Client: The target is an SMc04008-like domain-containing protein: MSEISPEQRTAFEAAAFRRLLEHLRERSDVQNIDLMNLAGFCRNCLSNWYREAAEASGVPMSKEESREIVYGMPYEEWRTQNQGEASPEQKAAFERNRPKE

The starting nanobody is: DVQLVESGGGLVQAGGSLRLSCAASGFTSSNYVQYWGRQAPGKGREWVSGILDRFNYIAYASSVKGRFTISRDNAKNTLYLQMNNLKPEDTALYYCARYLRTGDVDEKYWGQGTQVTVSS

Where do they meet?

Consultant: Mainly along a helical stretch of the target, from N48 to S57, where charged R51, E52 and E55 lie beside small A56. Numbering is sequential along each chain, not by an antibody scheme. All structures and binding effects here are computed predictions, not laboratory measurements.

Client: The first trial pairs G103E with D106Y in CDR3. G103 grazes target N48, and D106 forms a salt bridge with target R51. Do these mutations tend to improve or spoil predicted binding?

Consultant: They tend to spoil it, and no reliable pose emerges. Losing the R51 bridge may contribute, but the two effects can't be separated.

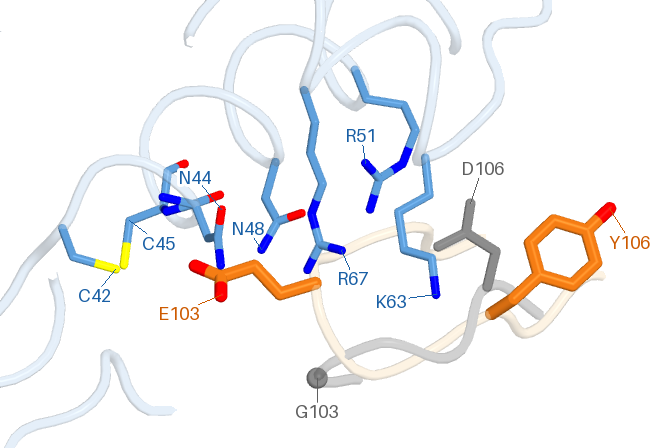
G103E and D106Y overlaid on the parent pose near target N48, R51 and R67, with old side chains gray, new ones orange and target residues blue. The close-ups each come from a single predicted structure, whose polar contacts are dashed; the text goes by what most predictions agree on, which may be fewer bonds.

Client: Consider V33Y with G103Y. V33, in CDR1, rests against target E52 and A56, while G103 skims N48. Does the pair raise, lower or preserve predicted binding?

Consultant: It lowers it sharply, with no dependable pose. Either ring may be too bulky for its place.

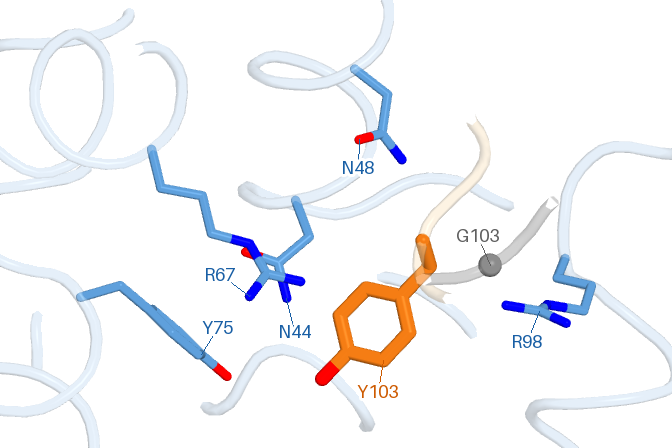
G103Y overlaid on the parent pose near target N44, N48 and R67.

Client: Up, down or flat: modelled binding after G103D alone, at that glycine by target N48?

Consultant: About flat, so the parent sequence stays. D103 only brushes target N48, K63 and R98. Binder T102 gains contact with target E101, while binder R101 loses its bridge to E52.

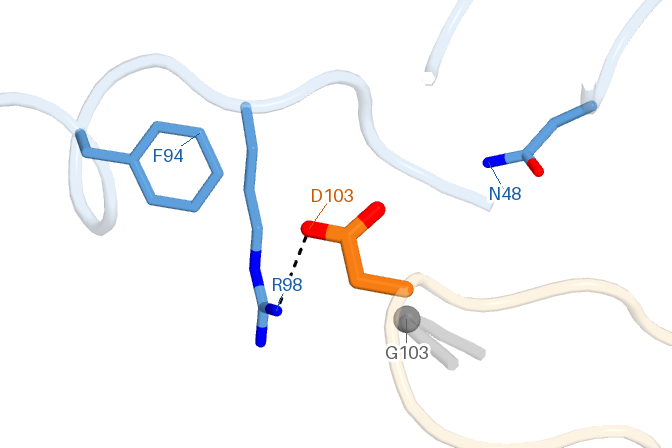
G103D with target N48, F94 and R98.

Client: K108, in CDR3, bridges to target E55. Would K108N be preferred over the parent sequence?

Consultant: No, the parent sequence is predicted to bind better. The variant has no trustworthy pose, plausibly because neutral asparagine can't supply the charge pairing.

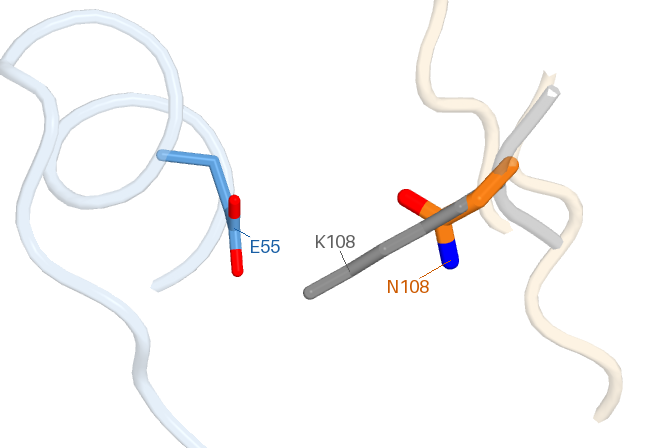
K108N with target E55.

Client: L52, in CDR2, lies against target E52, and D106 pairs with target R51. How would L52R plus D106Y change engagement?

Consultant: It greatly weakens predicted engagement, leaving the pose unresolved. Both trials containing D106Y fare badly, which casts suspicion on it, though the long arginine may also fit poorly.

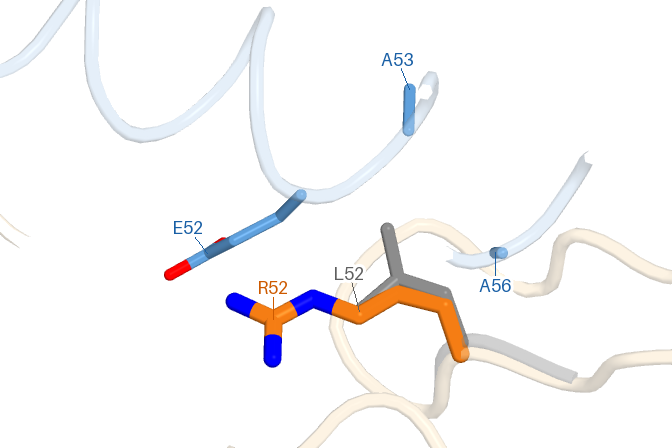
L52R overlaid on the parent pose near target E52, A53 and A56.

Client: In CDR2, I51 grazes target A56, and A59 sits against target S57. What happens if we go with I51Q and A59S?

Consultant: Predicted binding is roughly unchanged, and neither is kept. Both contacts persist, suggesting tolerance for polar side chains, although binder R54 loses its bridge to target E52.

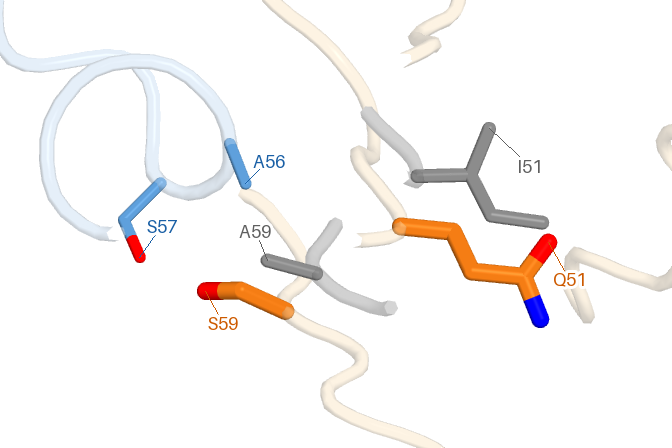
I51Q and A59S with target A56 and S57.

Client: G50, in CDR2, just reaches target A56, while L100, in CDR3, has no stable contact. Do G50K and L100R tend to improve or spoil modelled binding?

Consultant: They spoil it badly, and the binder can't be placed with confidence. Lysine may lack room where glycine sits, but it isn't tested alone.

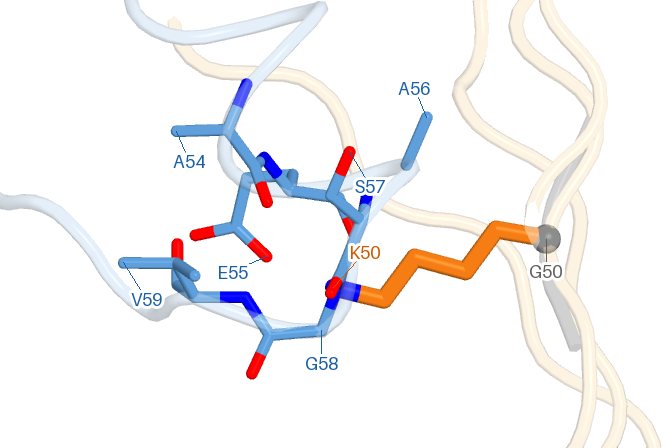
G50K overlaid on the parent pose near target E55, A56 and S57.

Client: Consider Y99G, removing a CDR3 ring that leans on target E52 and E55. Does it raise, lower or preserve predicted binding?

Consultant: It preserves it, and the parent sequence stays. G99 makes no lasting contact, and binder R54 loses its E52 bridge. The ring seems dispensable in this setting.

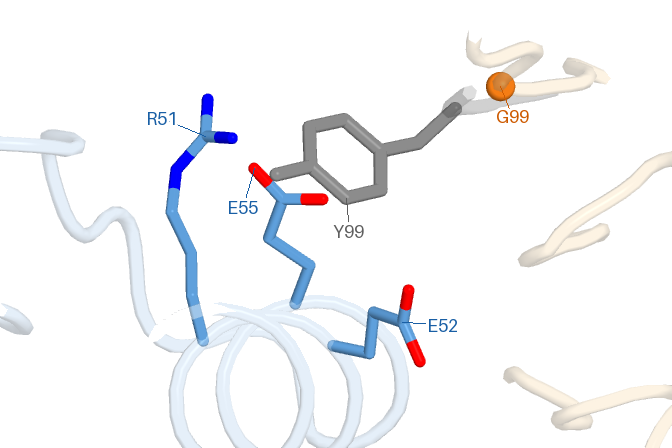
Y99G with target R51, E52 and E55.

Client: Up, down or flat: expected binding after Y99T, replacing the same ring?

Consultant: Flat, so it isn't kept. T99 hydrogen-bonds to target E55. Binder R101 leaves N48 and switches its bridge from E52 to E55, while binder K108 loses its own. These changes may cancel out.

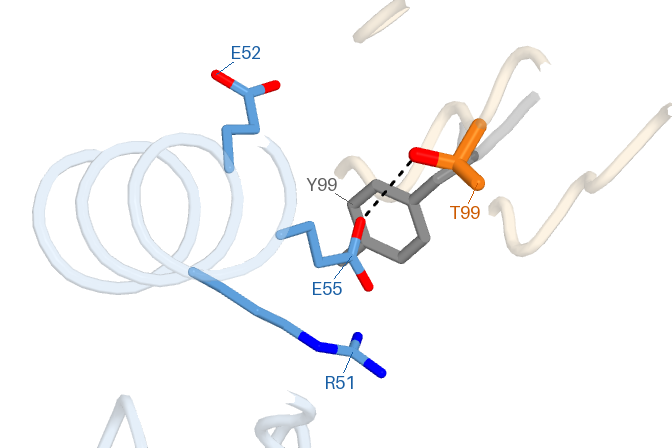
Y99T with target R51, E52 and E55.

Client: Y35, in CDR1, skims target E55, and L52 touches target E52. Would Y35R with L52F be preferred?

Consultant: No, the parent sequence is predicted to bind far better. No convincing pose appears. Crowding against the helix is possible, from either mutation.

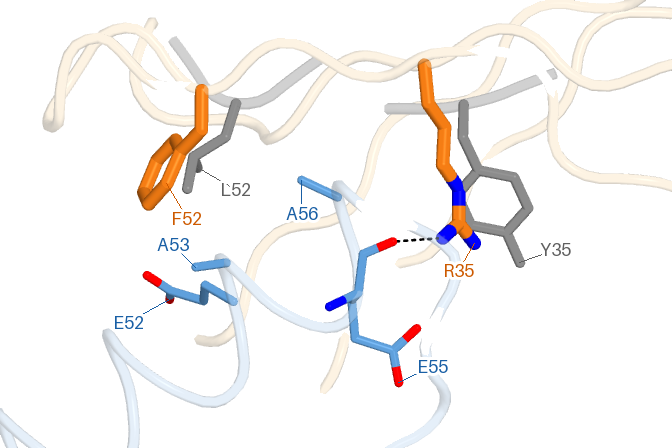
Y35R and L52F with target E52, E55 and A56.

Client: F55, in CDR2, has no consistent target contact. How would F55L change engagement?

Consultant: It strengthens predicted engagement, and F55L joins the parent sequence. The contacts don't explain why: leucine has no steady partner here either, and binder R54 loses its E52 bridge.

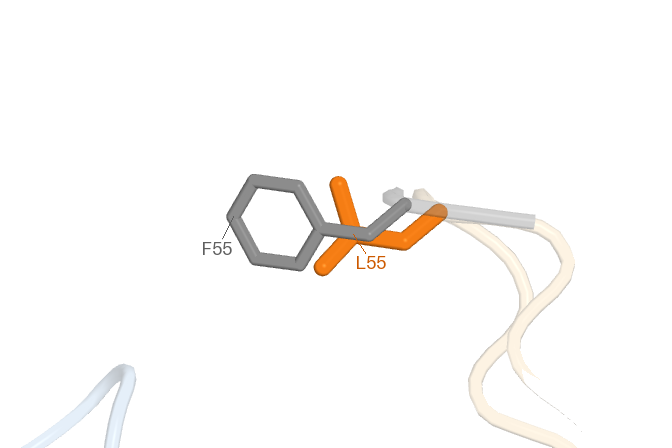
F55L, with no target residue close enough to draw.

Client: Binder R101, in CDR3, touches target N48 and bridges to E52 and E101, with the target's positive R51 nearby. What happens if we go with R101I?

Consultant: Predicted binding improves, and the mutation is kept. I101 nestles against target N48, R51, E52 and E55. Binder N31, L52 and L100 gain contacts, though K108 loses its bridge. Close packing and relief from like-charge repulsion probably outweigh the lost salt bridges.

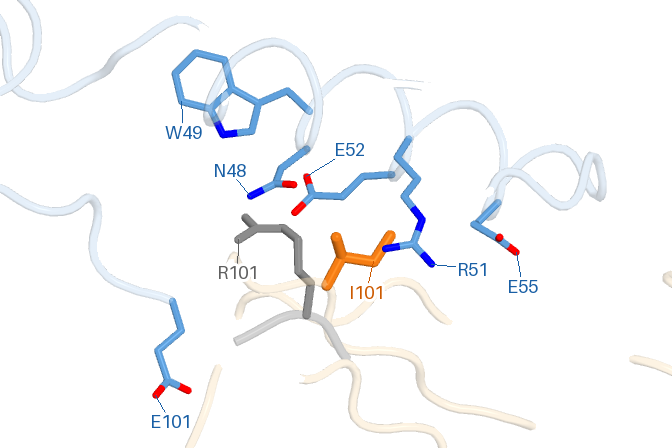
R101I with target N48, R51, E52 and E55.

Client: With I101 on that patch, binder D104 now bridges to target R98. Do I101N and D104N tend to improve or spoil computed binding?

Consultant: They tend to spoil it. N101 retains only target N48, and N104 trades the bridge for a backbone hydrogen bond to target K63. Binder N31, V33 and L52 also lose contacts. Reduced nonpolar packing, lost charge or both could be responsible.

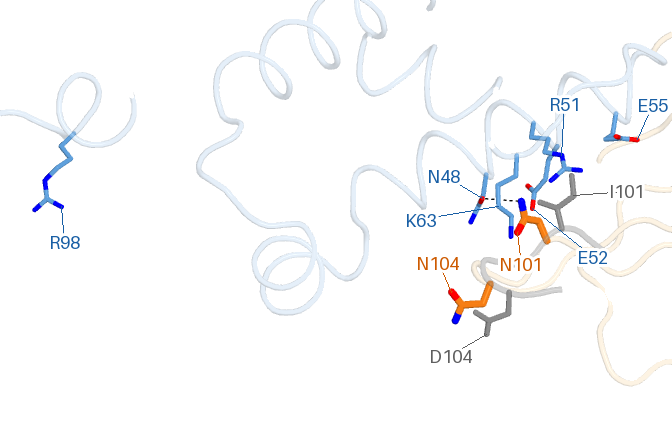
I101N and D104N with target N48, R51, K63 and R98.

Client: Consider G50W with D104Q. G50 brushes target A56, and D104 pairs with target R98. Does this raise, lower or preserve predicted binding?

Consultant: It lowers it steeply, with no credible pose. Position 50 again looks short of space, although removing the neighboring loop's negative charge may matter too.

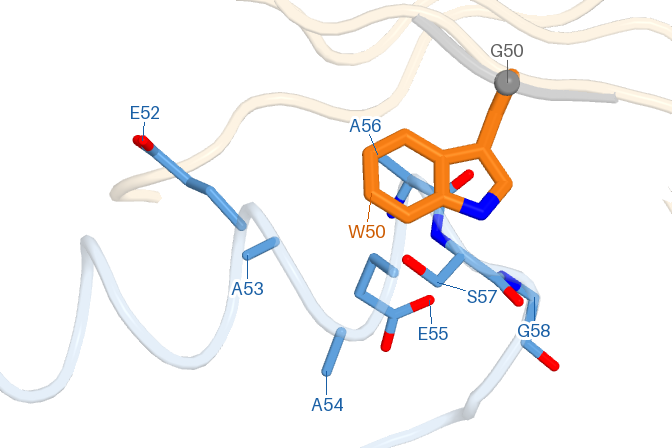
G50W overlaid on the parent pose near target E55, A56 and S57.

Client: S30, in CDR1, lightly touches target E101, and G103 grazes target N48 and K63. Up, down or flat: predicted binding after S30G with G103D?

Consultant: Up, and both carry forward. D103 hydrogen-bonds to N48 and makes a backbone hydrogen bond to K63. G30 has no steady contact, and binder N31 lets go of target K100 and E101. G103D alone is neutral in the starting sequence, so the gain may depend on S30G or on the mutations already kept.

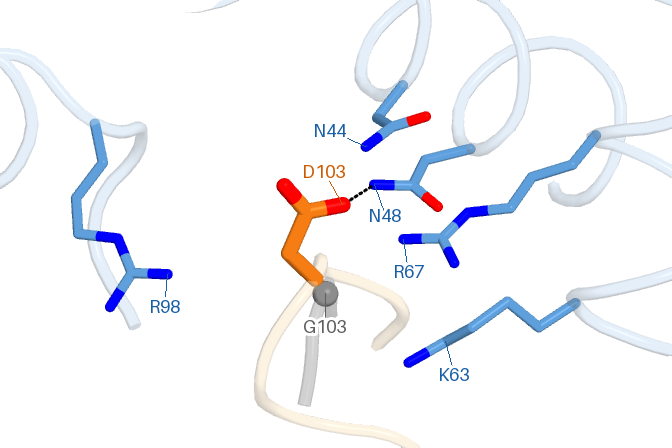
G103D with target N48, K63 and R67.

Client: Y99 now hydrogen-bonds to target R51 and rests on E55, while binder T102 skims target N48, K63 and E101. Would Y99G with T102S be preferred?

Consultant: No, the parent sequence is expected to bind better. G99 loses the ring's contacts and S102 no longer reaches E101, although binder L52 gains target A53 and D103 bridges to R67. Since Y99G alone is neutral earlier, either T102S hurts or the tyrosine matters more now.

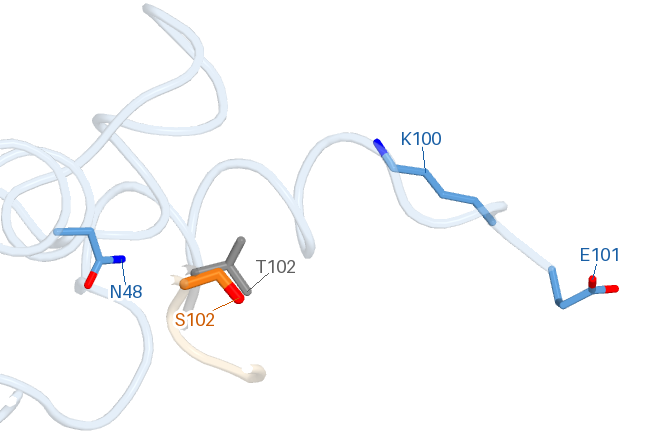
T102S with target N48, K100 and E101.

Client: L52 lies against target E52 and A56, and K108 now hardly reaches target E55. How would L52V with K108R change engagement?

Consultant: It strengthens modelled engagement, and both are kept. V52 holds on to E52 alone, and R108 restores the E55 bridge. Binder N31 hydrogen-bonds to the target backbone at K100 and E101, as G50 does at A56. Arginine's reach may help, or the smaller valine may allow closer seating.

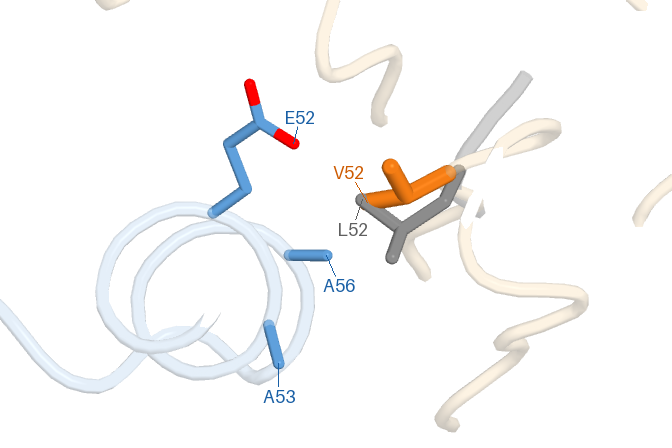
L52V with target E52, A53 and A56.

Client: Y32, in CDR1, has no persistent target contact. What happens if we go with Y32F?

Consultant: Nothing really; predicted binding is roughly unchanged, and the parent sequence stays. F32 makes no lasting contact either, so the hydroxyl seems unimportant.

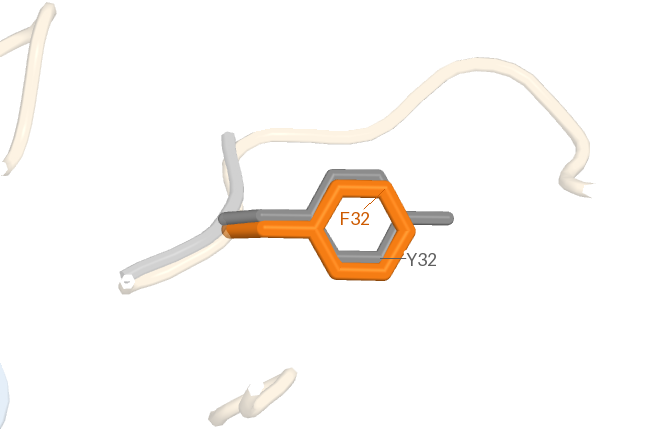
Y32F, with no target residue near enough to show.

Client: Which design is best overall?

Consultant: The one carrying S30G, L52V, F55L, R101I, G103D and K108R: DVQLVESGGGLVQAGGSLRLSCAASGFTSGNYVQYWGRQAPGKGREWVSGIVDRLNYIAYASSVKGRFTISRDNAKNTLYLQMNNLKPEDTALYYCARYLITDDVDERYWGQGTQVTVSS

It is predicted to bind far better than the start, with moderate confidence in the modelled interface.

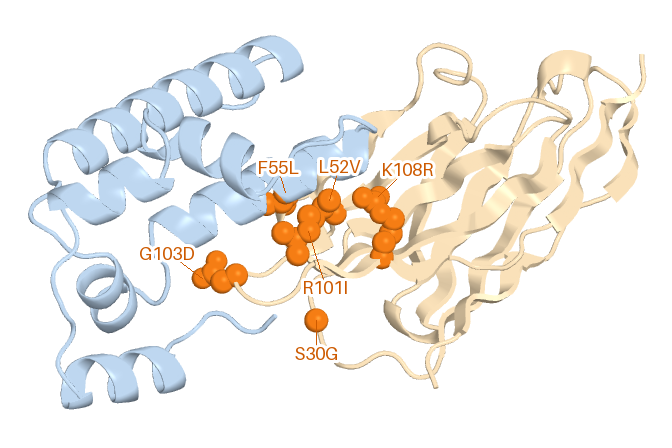
The final complex, with the target pale blue, the binder pale orange and side chains that differ from the start as orange spheres.

Client: What does this target want from a binder?

Consultant: The predictions favor compact nonpolar side chains against the helix: binder I101 on target N48, R51 and E52, and binder V33 and V52 on E52. In the final model, binder L55 also meets target W49, E52 and A53, while binder W47 and Y57 cover A56 and S57.

Around that patch, they favor complementary charges in CDR3. Binder D103, D104 and D106 pair with target R67, R98 and R51 respectively, and binder R108 pairs with target E55.

They favor keeping glycine at binder position 50 and a positive charge at 108, and avoiding arginine at 101, beside target R51. Bulkier residues at 33, 50 or 52 and removal of the acids at 104 or 106 also look unfavorable, though that evidence comes entirely from paired mutations.